# Designing a nanobody against an EthD family reductase

The target is an EthD family reductase from Catalinimonas, possibly a single domain of the protein.

Target sequence: MSKVVFIIFRKAGFSHEDCIAELRSDRHISIVSKVKGLNKEILNDVKPNANPNAPDAIGELWFDHDEAMTLAMSSPEMVAANEDASTFLDMEKTYAVMVDEYDNMG

Starting nanobody, numbered sequentially along the chain: QVQLVQSGGGLVQAGGSLRLSCAASVRFIGLLVMGWYRQAPGKQRELVADIFADGSTKYADSGKGRFTISRDNAKNTVYLQMNRLKPEDTAVYYCHALDMFKLGKRAWGQGTQVTVSS

Structure prediction before any mutation:
Amino acid sequence: MSKVVFIIFRKAGFSHEDCIAELRSDRHISIVSKVKGLNKEILNDVKPNANPNAPDAIGELWFDHDEAMTLAMSSPEMVAANEDASTFLDMEKTYAVMVDEYDNMG
Amino acid sequence: QVQLVQSGGGLVQAGGSLRLSCAASVRFIGLLVMGWYRQAPGKQRELVADIFADGSTKYADSGKGRFTISRDNAKNTVYLQMNRLKPEDTAVYYCHALDMFKLGKRAWGQGTQVTVSS
Repeated sequence: MSKVVFIIFRKAGFSHEDCIAELRSDRHISIVSKVKGLNKEILNDVKPNANPNAPDAIGELWFDHDEAMTLAMSSPEMVAANEDASTFLDMEKTYAVMVDEYDNMG
Repeated sequence: QVQLVQSGGGLVQAGGSLRLSCAASVRFIGLLVMGWYRQAPGKQRELVADIFADGSTKYADSGKGRFTISRDNAKNTVYLQMNRLKPEDTAVYYCHALDMFKLGKRAWGQGTQVTVSS
């Protein structure tokens, strides 16, 4: 399986808790769920910390393989998800990367 | 930053055709959503057509059935074929690209004038 990792920062004027609530809202989830080939979505709510550079959340979108992930990321459904996210995320700071996962203990 | 270089455009009689081209300065265009917007004098910039990584397209109603967007991945270029042009199609046409890994941060081409005379 392949995944995209989002480093997520809240829009100015939103609290951390409001940003998490928007990400977990039925509205946002229903839009993201239309992305084709999506196997699961995981939201990591970043715990309180003293780091001023810490993101508010780390999102994960999982796909069967890299090809499915690449097509999904540049799809109409993903464009719609990003348009919704722009109402509560800082789109200048927030970014996504494709990653390879190594389980060093498994 | 993606850089977009447009070509094509110009003056054409009503009923005529033009083909717009937009070359992207990237290694792999397939990670971009690309397309065209247009802006007529005194109006807001509006969508004309988008093409997505899977080859699917989206057209605004104003050009549907007359305009065709296509992509040549080998040349990192998208095209807008405009047929049966009307004076109402007169506008500056802007190529755009979205890099979805920068959450849809949009790049714009320099713009090209299309003028359709009656």

All structures here are computed, and every effect on binding is a prediction drawn from them, not a measurement.

## CDR3 and the target's strands

What happens when the binder takes Leu31→Gln in CDR1 and Phe101→Thr in CDR3?

Predicted binding is weaker. Gln31 keeps the backbone hydrogen bond to target Ser74 but loses leucine's packing on Thr70. Phe101 lies against target Met73, Ala96 and Met98 and forms a backbone-to-backbone hydrogen bond with Ala96, whereas the small, polar threonine only grazes Tyr95 and Ala96. Losing that link to the strand may matter, though both substitutions give up packing.

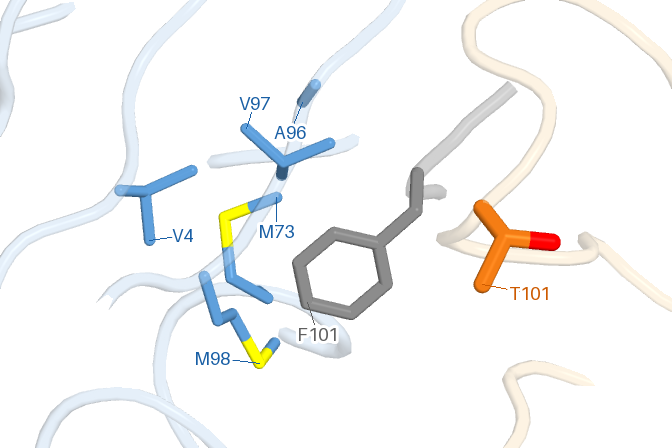
Phe101→Thr near target Met73, Ala96 and Met98, with the old side chain gray, the new one orange and target residues blue. Each close-up shows one of several predicted models, with close polar atoms joined by dashes; a bond that most other predictions lack is treated as absent in the text.

How do Leu103→Trp and Gly104→Val fare in CDR3?

They weaken predicted binding, and the variant cannot be placed reliably. In the starting design, Leu103 nestles against target Phe6, Met91, Thr94 and Tyr95, while Gly104 makes no lasting contact. Tryptophan may be too large for this site, or valine may restrict a bend that glycine allows.

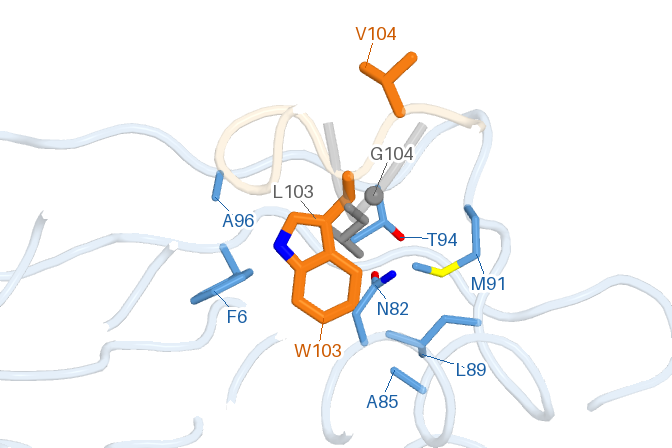
Leu103→Trp and Gly104→Val near target Phe6, Met91 and Thr94.

What about Met100→Gln with Phe101→Tyr?

Predicted binding is essentially unchanged, and the starting design stays. Met100 reaches target Met73, Met78, Val79 and Asn82, but glutamine retains only Met73. Tyr101 preserves phenylalanine's contacts and adds target Val4, while binder Phe52 picks up Ser74 and Leu103 picks up Asn82. These gains may offset the lost packing.

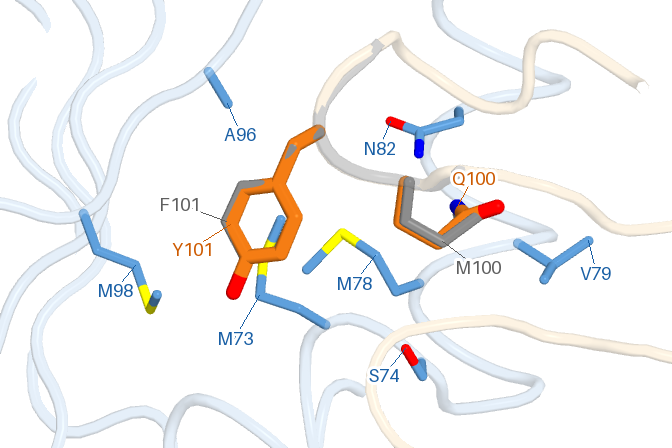
Met100→Gln and Phe101→Tyr beside target Met73, Met78, Val79 and Met98.

What follows from Lys102→Arg and Leu103→Arg?

The pair gives weaker predicted binding and no dependable pose. Binder Lys102 has no stable contact to lose, and arginine keeps its charge. At 103, however, a charge replaces a hydrocarbon facing target Phe6 and Met91, which makes this the likelier source of trouble.

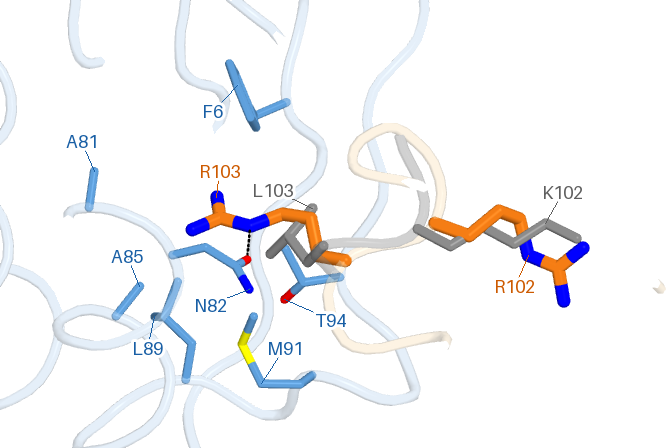
Lys102→Arg and Leu103→Arg near target Phe6, Met91 and Thr94.

## CDR2 and the surface around target Ser74

How does the binder respond to Phe52→Met in CDR2 and Lys105→Arg in CDR3?

Predicted binding is much weaker, with the binder's position uncertain. Phe52 normally rests on target Ser75 and Pro76, and a flexible methionine may not replace a flat ring against proline. Arginine could in principle keep Lys105's salt bridge to target Glu92, but neither substitution can be cleared.

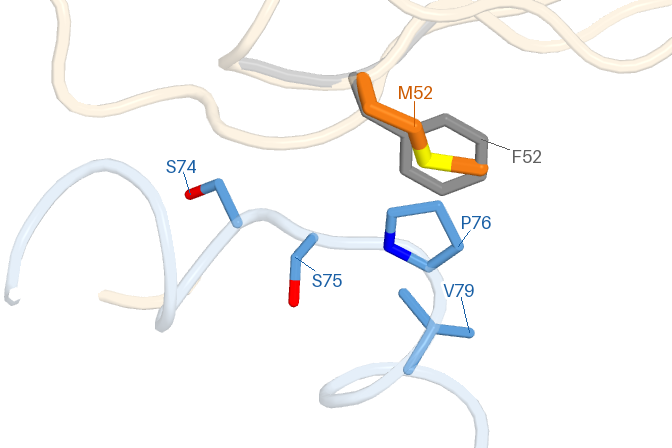
Phe52→Met near target Ser75 and Pro76, with the variant laid onto the earlier design's pose.

What do Ala53→Gly in CDR2 and Leu98→Arg in CDR3 bring?

Predicted binding is stronger, and this becomes the best design so far. Gly53 gives up alanine's packing on target Leu71 and Ser74 but keeps the backbone-to-backbone hydrogen bond with Ser74. Binder Arg98 brushes target Val79, as leucine does, and now Glu83 too. Binder Phe52 gains packing on Val79, and a backbone hydrogen bond to Ser74 passes from binder Leu31 to Gly30. Glycine may let the loops settle differently, or arginine may benefit from the nearby acid.

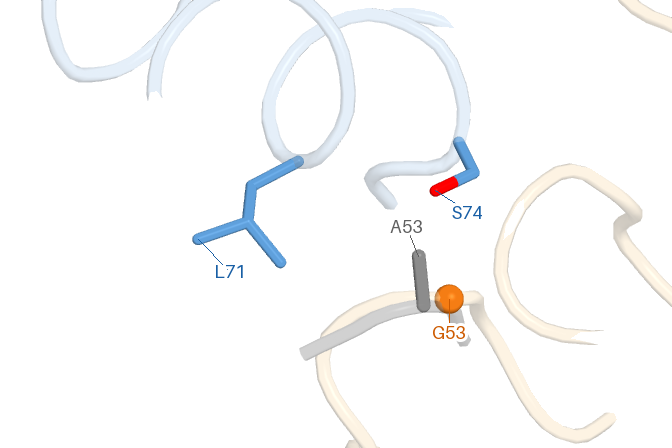
Ala53→Gly beside target Leu71 and Ser74.

With those carried forward, what is the effect of Leu32→Ile and Ser56→Asp?

Predicted binding weakens. Ile32, like leucine, only skims target Ser74, while Asp56 presses on Pro76, which serine hardly reaches. Binder Asp54 gains packing on Ser75, and Arg98 forms a salt bridge with Glu83. Against that, binder Phe101 loses target Val4 and Leu103 loses Tyr95. The contacts give no clear explanation, though added negative charge near target Glu77 could be unfavorable.

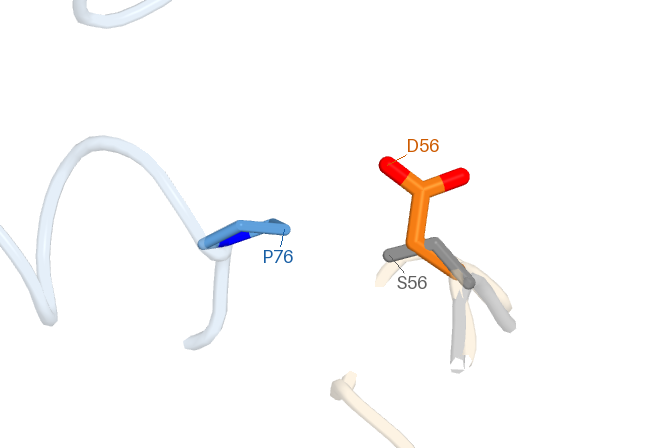
Ser56→Asp next to target Pro76.

## CDR2 and CDR3 across the helices and strands

What comes of Asp54→His and Met100→Gly?

Predicted binding becomes far weaker, and no convincing pose emerges. Histidine removes a negative charge close to target Glu77, which in itself looks harmless. Glycine, though, strips away the side chain spanning target Met73, Met78, Val79 and Asn82 and loosens CDR3, a plausible cause even though it is not tested alone.

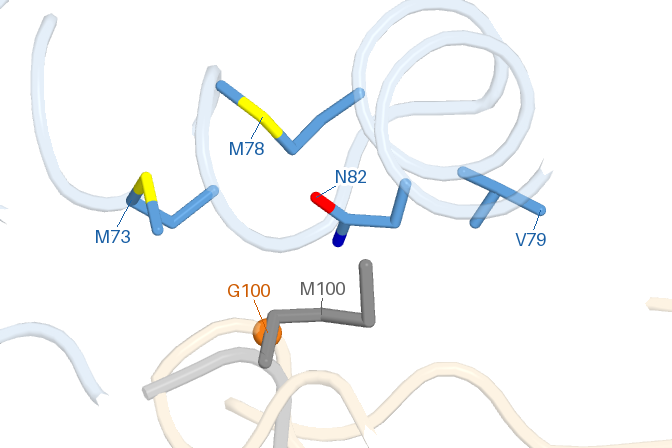
Met100→Gly beside target Met73, Met78, Val79 and Asn82.

How do Lys102→Ser and Gly104→Gln affect the design?

They make predicted binding much weaker. Ser102 adds a faint touch on target Thr94 to lysine's on Met91. Gln104 packs against Met91, whereas glycine only grazes Asn82. Meanwhile, binder Met100 loses target Met78 and Leu103 loses Tyr95, suggesting that a new contact comes at the price of a shifted loop.

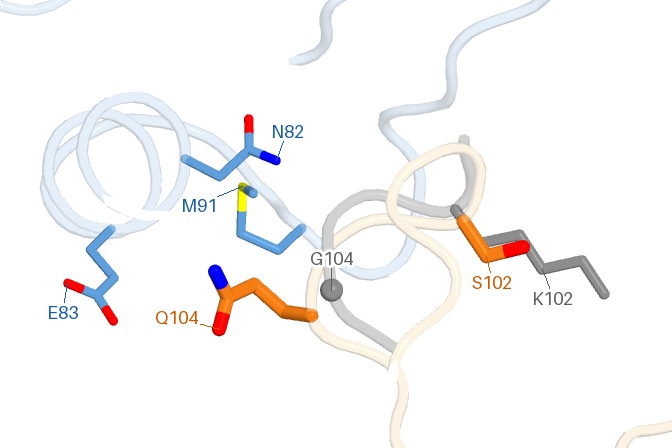
Lys102→Ser and Gly104→Gln near target Asn82, Glu83 and Met91.

And Asp54→Val with Leu103→Gln?

Here predicted binding is far weaker, and the pose is in doubt. Valine removes the like-charge pairing with target Glu77 but may strain CDR2. In the best design so far, Leu103 sits against target Asn82, Met91, Thr94 and Tyr95, and burying a polar amide there could be costly.

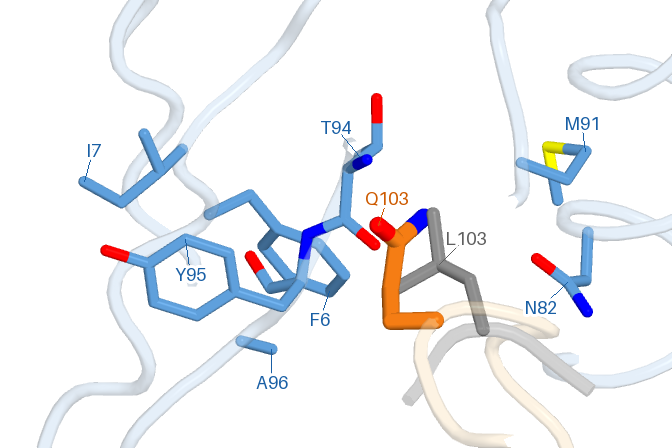
Leu103→Gln near target Phe6, Met91 and Tyr95, with the variant laid onto the earlier design's pose.

What does the binder make of Gly53→Phe and Leu103→Val?

Much weaker predicted binding results, without a trustworthy pose. Binder Gly53 comes close enough to bond with the backbone of target Ser74, so a phenyl ring may not fit. Valine keeps position 103 hydrophobic but may be too short to cover leucine's site around target Met91 and Tyr95.

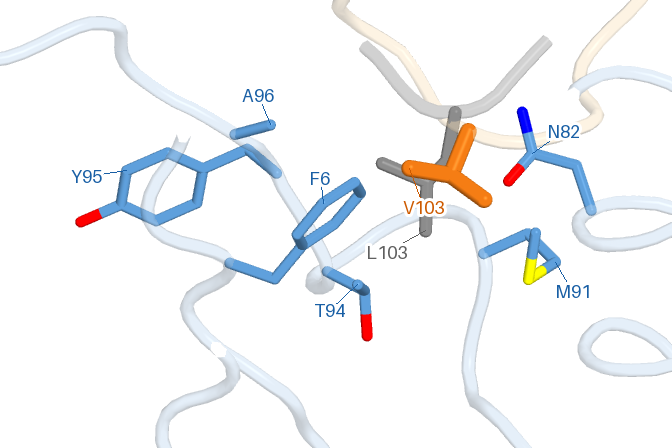
Leu103→Val near target Phe6, Met91, Thr94 and Tyr95.

Where do Phe52→Arg and Phe101→Leu lead?

Predicted binding is far weaker, and the binder's placement is unresolved. Arginine puts a charge where Phe52 covers target Ser75, Pro76 and Val79. Leucine shrinks the side chain lying across target Val4, Met73, Ala96, Val97 and Met98. This trial alone cannot separate the two effects.

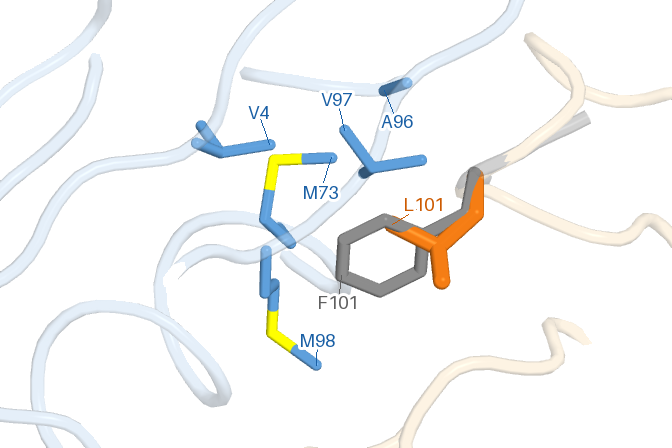
Phe101→Leu beside target Val4, Met73, Ala96 and Met98.

What if Gly53→Ala accompanies Leu103→Phe?

The variant has weaker predicted binding. Ala53 regains packing on target Leu71 and Ser74 and keeps its backbone bond. Another backbone bond to Ser74 returns from binder Gly30 to Leu31, and Asp54 is no longer close to target Glu77. Phe103 reaches target Phe6 but loses Tyr95. The contacts do not settle the cause, although either larger side chain could disturb the fit.

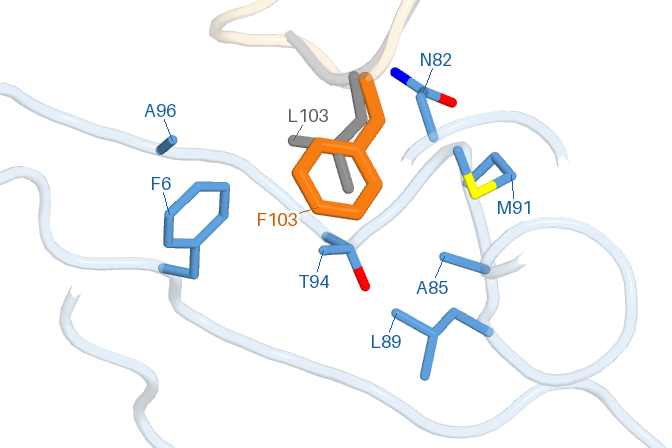
Leu103→Phe among target Phe6, Asn82, Met91 and Thr94.

How do Phe52→Ile and Lys102→Arg turn out?

Predicted binding is much weaker, and modelling finds no reliable arrangement. Binder Lys102 makes only glancing contact with target Met91, so the stronger suspect is isoleucine, whose branched shape may not reproduce Phe52's ring against target Ser75, Pro76 and Val79.

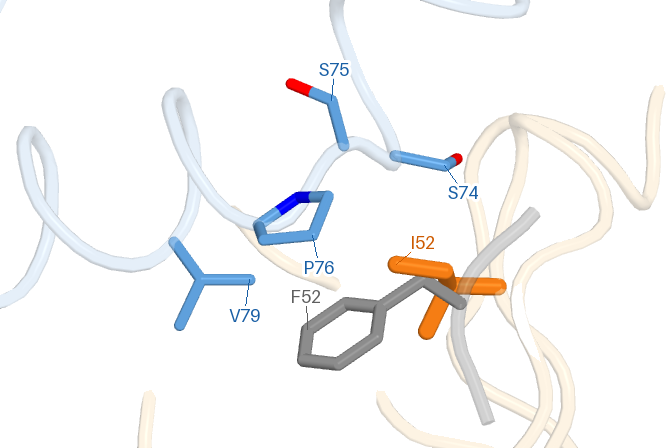
Phe52→Ile near target Ser75, Pro76 and Val79.

What happens with Phe52→Tyr and Phe101→Leu?

Predicted binding strengthens, making this the best design so far. Tyr52 keeps a ring on target Ser75, Pro76 and Val79. Leu101 now packs only on target Ala96 but preserves the backbone hydrogen bond to it. Binder Asp54 gains packing on Ser75, while Met100 loses Asn82. The contacts do not explain the improvement. Still, Leu101 also appears in the Arg52 variant, which points to arginine as the problem there.

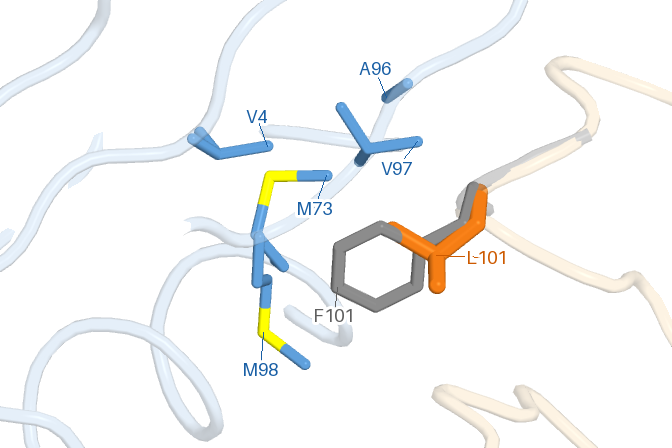
Phe101→Leu beside target Met73, Ala96 and Met98.

## CDR1, CDR2 and the helix at target Thr70

Building on Tyr52 and Leu101, what do Leu31→Pro and Tyr52→Leu do?

Together they weaken predicted binding. Pro31 keeps leucine's contacts with target Met73 and Met98 but trades Thr70 for Ser74. Leu52 holds target Ser75 and Pro76 yet loses Val79. Binder Asp54 also slips off Ser75, and Leu103 off Phe6. The missing ring and a stiffer CDR1 are both plausible causes.

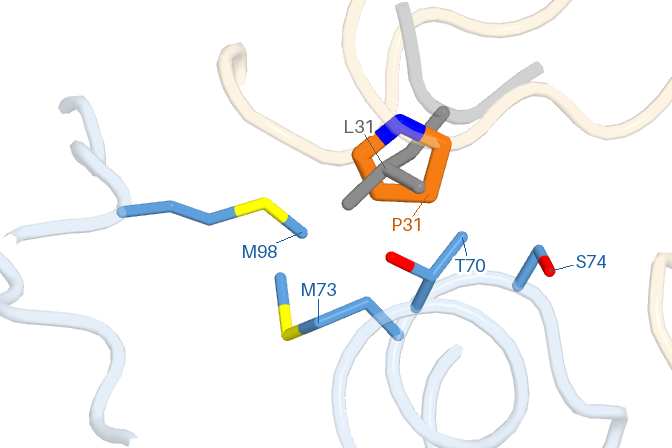
Leu31→Pro near target Thr70, Met73, Ser74 and Met98.

What is the result of Leu32→Asn and Asp54→Tyr?

Predicted binding is weaker. Asn32 loses leucine's light touch on target Ser74. Tyr54 packs on target Thr70 and Leu71, in place of aspartate's contact with Ser75 and proximity to Glu77, while binder Tyr52 loses Val79. Removing a possible repulsion is not enough here, perhaps because CDR2 shifts or asparagine supports CDR1 less well.

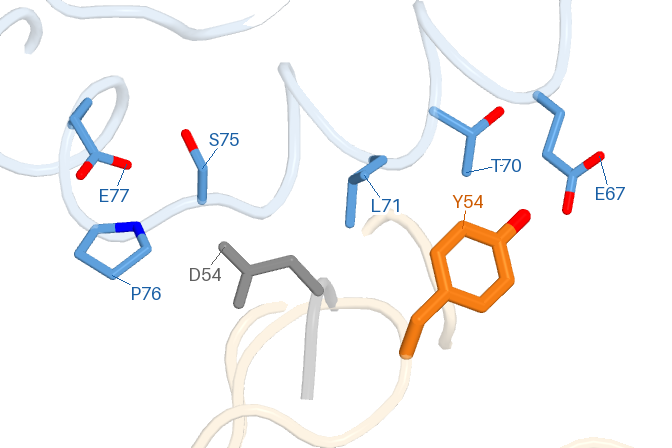
Asp54→Tyr near target Thr70, Leu71, Ser75 and Glu77.

How do Phe28→Asn and Gly30→Leu play out in CDR1?

Predicted binding is stronger, and both substitutions are kept. In the design they modify, neither Phe28 nor Gly30 holds a consistent contact. Asn28 now grazes target Thr70, while Leu30 packs on Thr70 and makes a backbone hydrogen bond to Ser74. Leucine's hold on the helix is a plausible source of the gain, though it is not isolated.

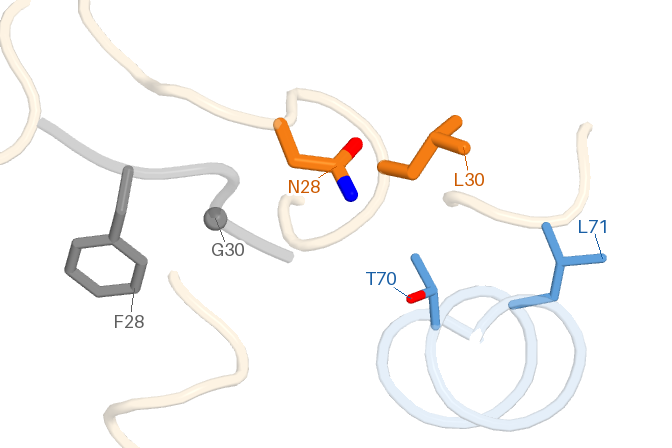
Phe28→Asn and Gly30→Leu near target Thr70 and Leu71, with the old binder laid onto the new pose.

## The complete interface

Which design is best overall?

The variant carrying Phe28→Asn, Gly30→Leu, Phe52→Tyr, Ala53→Gly, Leu98→Arg and Phe101→Leu comes out on top. Its predicted binding is much stronger than the starting nanobody's, and its interface is modelled with confidence.

Final sequence: QVQLVQSGGGLVQAGGSLRLSCAASVRNILLLVMGWYRQAPGKQRELVADIYGDGSTKYADSGKGRFTISRDNAKNTVYLQMNRLKPEDTAVYYCHARDMLKLGKRAWGQGTQVTVSS

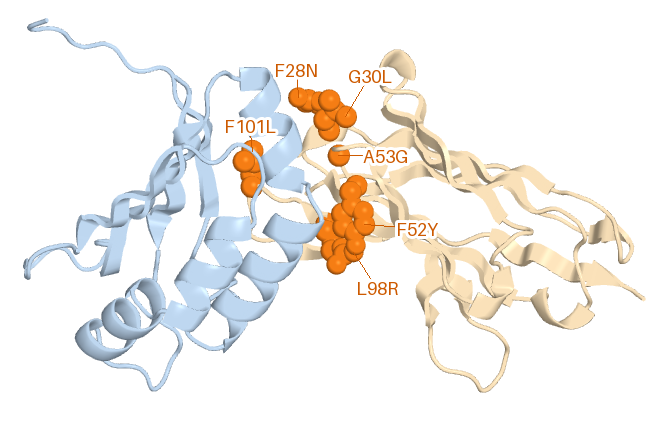
The final complex, with the target pale blue, the binder pale orange and the side chains that differ from the start shown as orange spheres.

What does this target want from a binder?

Substitutions come in pairs, so preferences at single positions are inferences. In CDR1, the predictions favor hydrophobic packing along the helix: binder Leu30 and Leu31 on target Thr70, Leu31 also on Met98, and Val33 on Ser74. In CDR2, they favor an aromatic ring at 52 over target Ser75, Pro76 and Val79, followed by glycine at 53, whose backbone bonds to Ser74.

In CDR3, they favor Met100 against target Met73, Met78 and Val79, although glutamine is tolerated alongside Tyr101. Position 101 accepts leucine, phenylalanine or tyrosine, all of which keep the backbone bond to target Ala96. Position 103 appears to suit leucine against target Phe6, Met91, Thr94 and Tyr95, since every variant replacing it has weaker predicted binding. Binder Lys105 supplies a salt bridge to target Glu92.

The predictions argue against non-aromatic residues at binder position 52, bulk at 53, glycine at 100, threonine at 101 and replacing Gly104. They also favor keeping Asp54, which packs on target Leu71 and Ser75, despite its nearness to Glu77. Overall, they reward preserving the hydrophobic fit and backbone hydrogen bonds more consistently than adding contacts.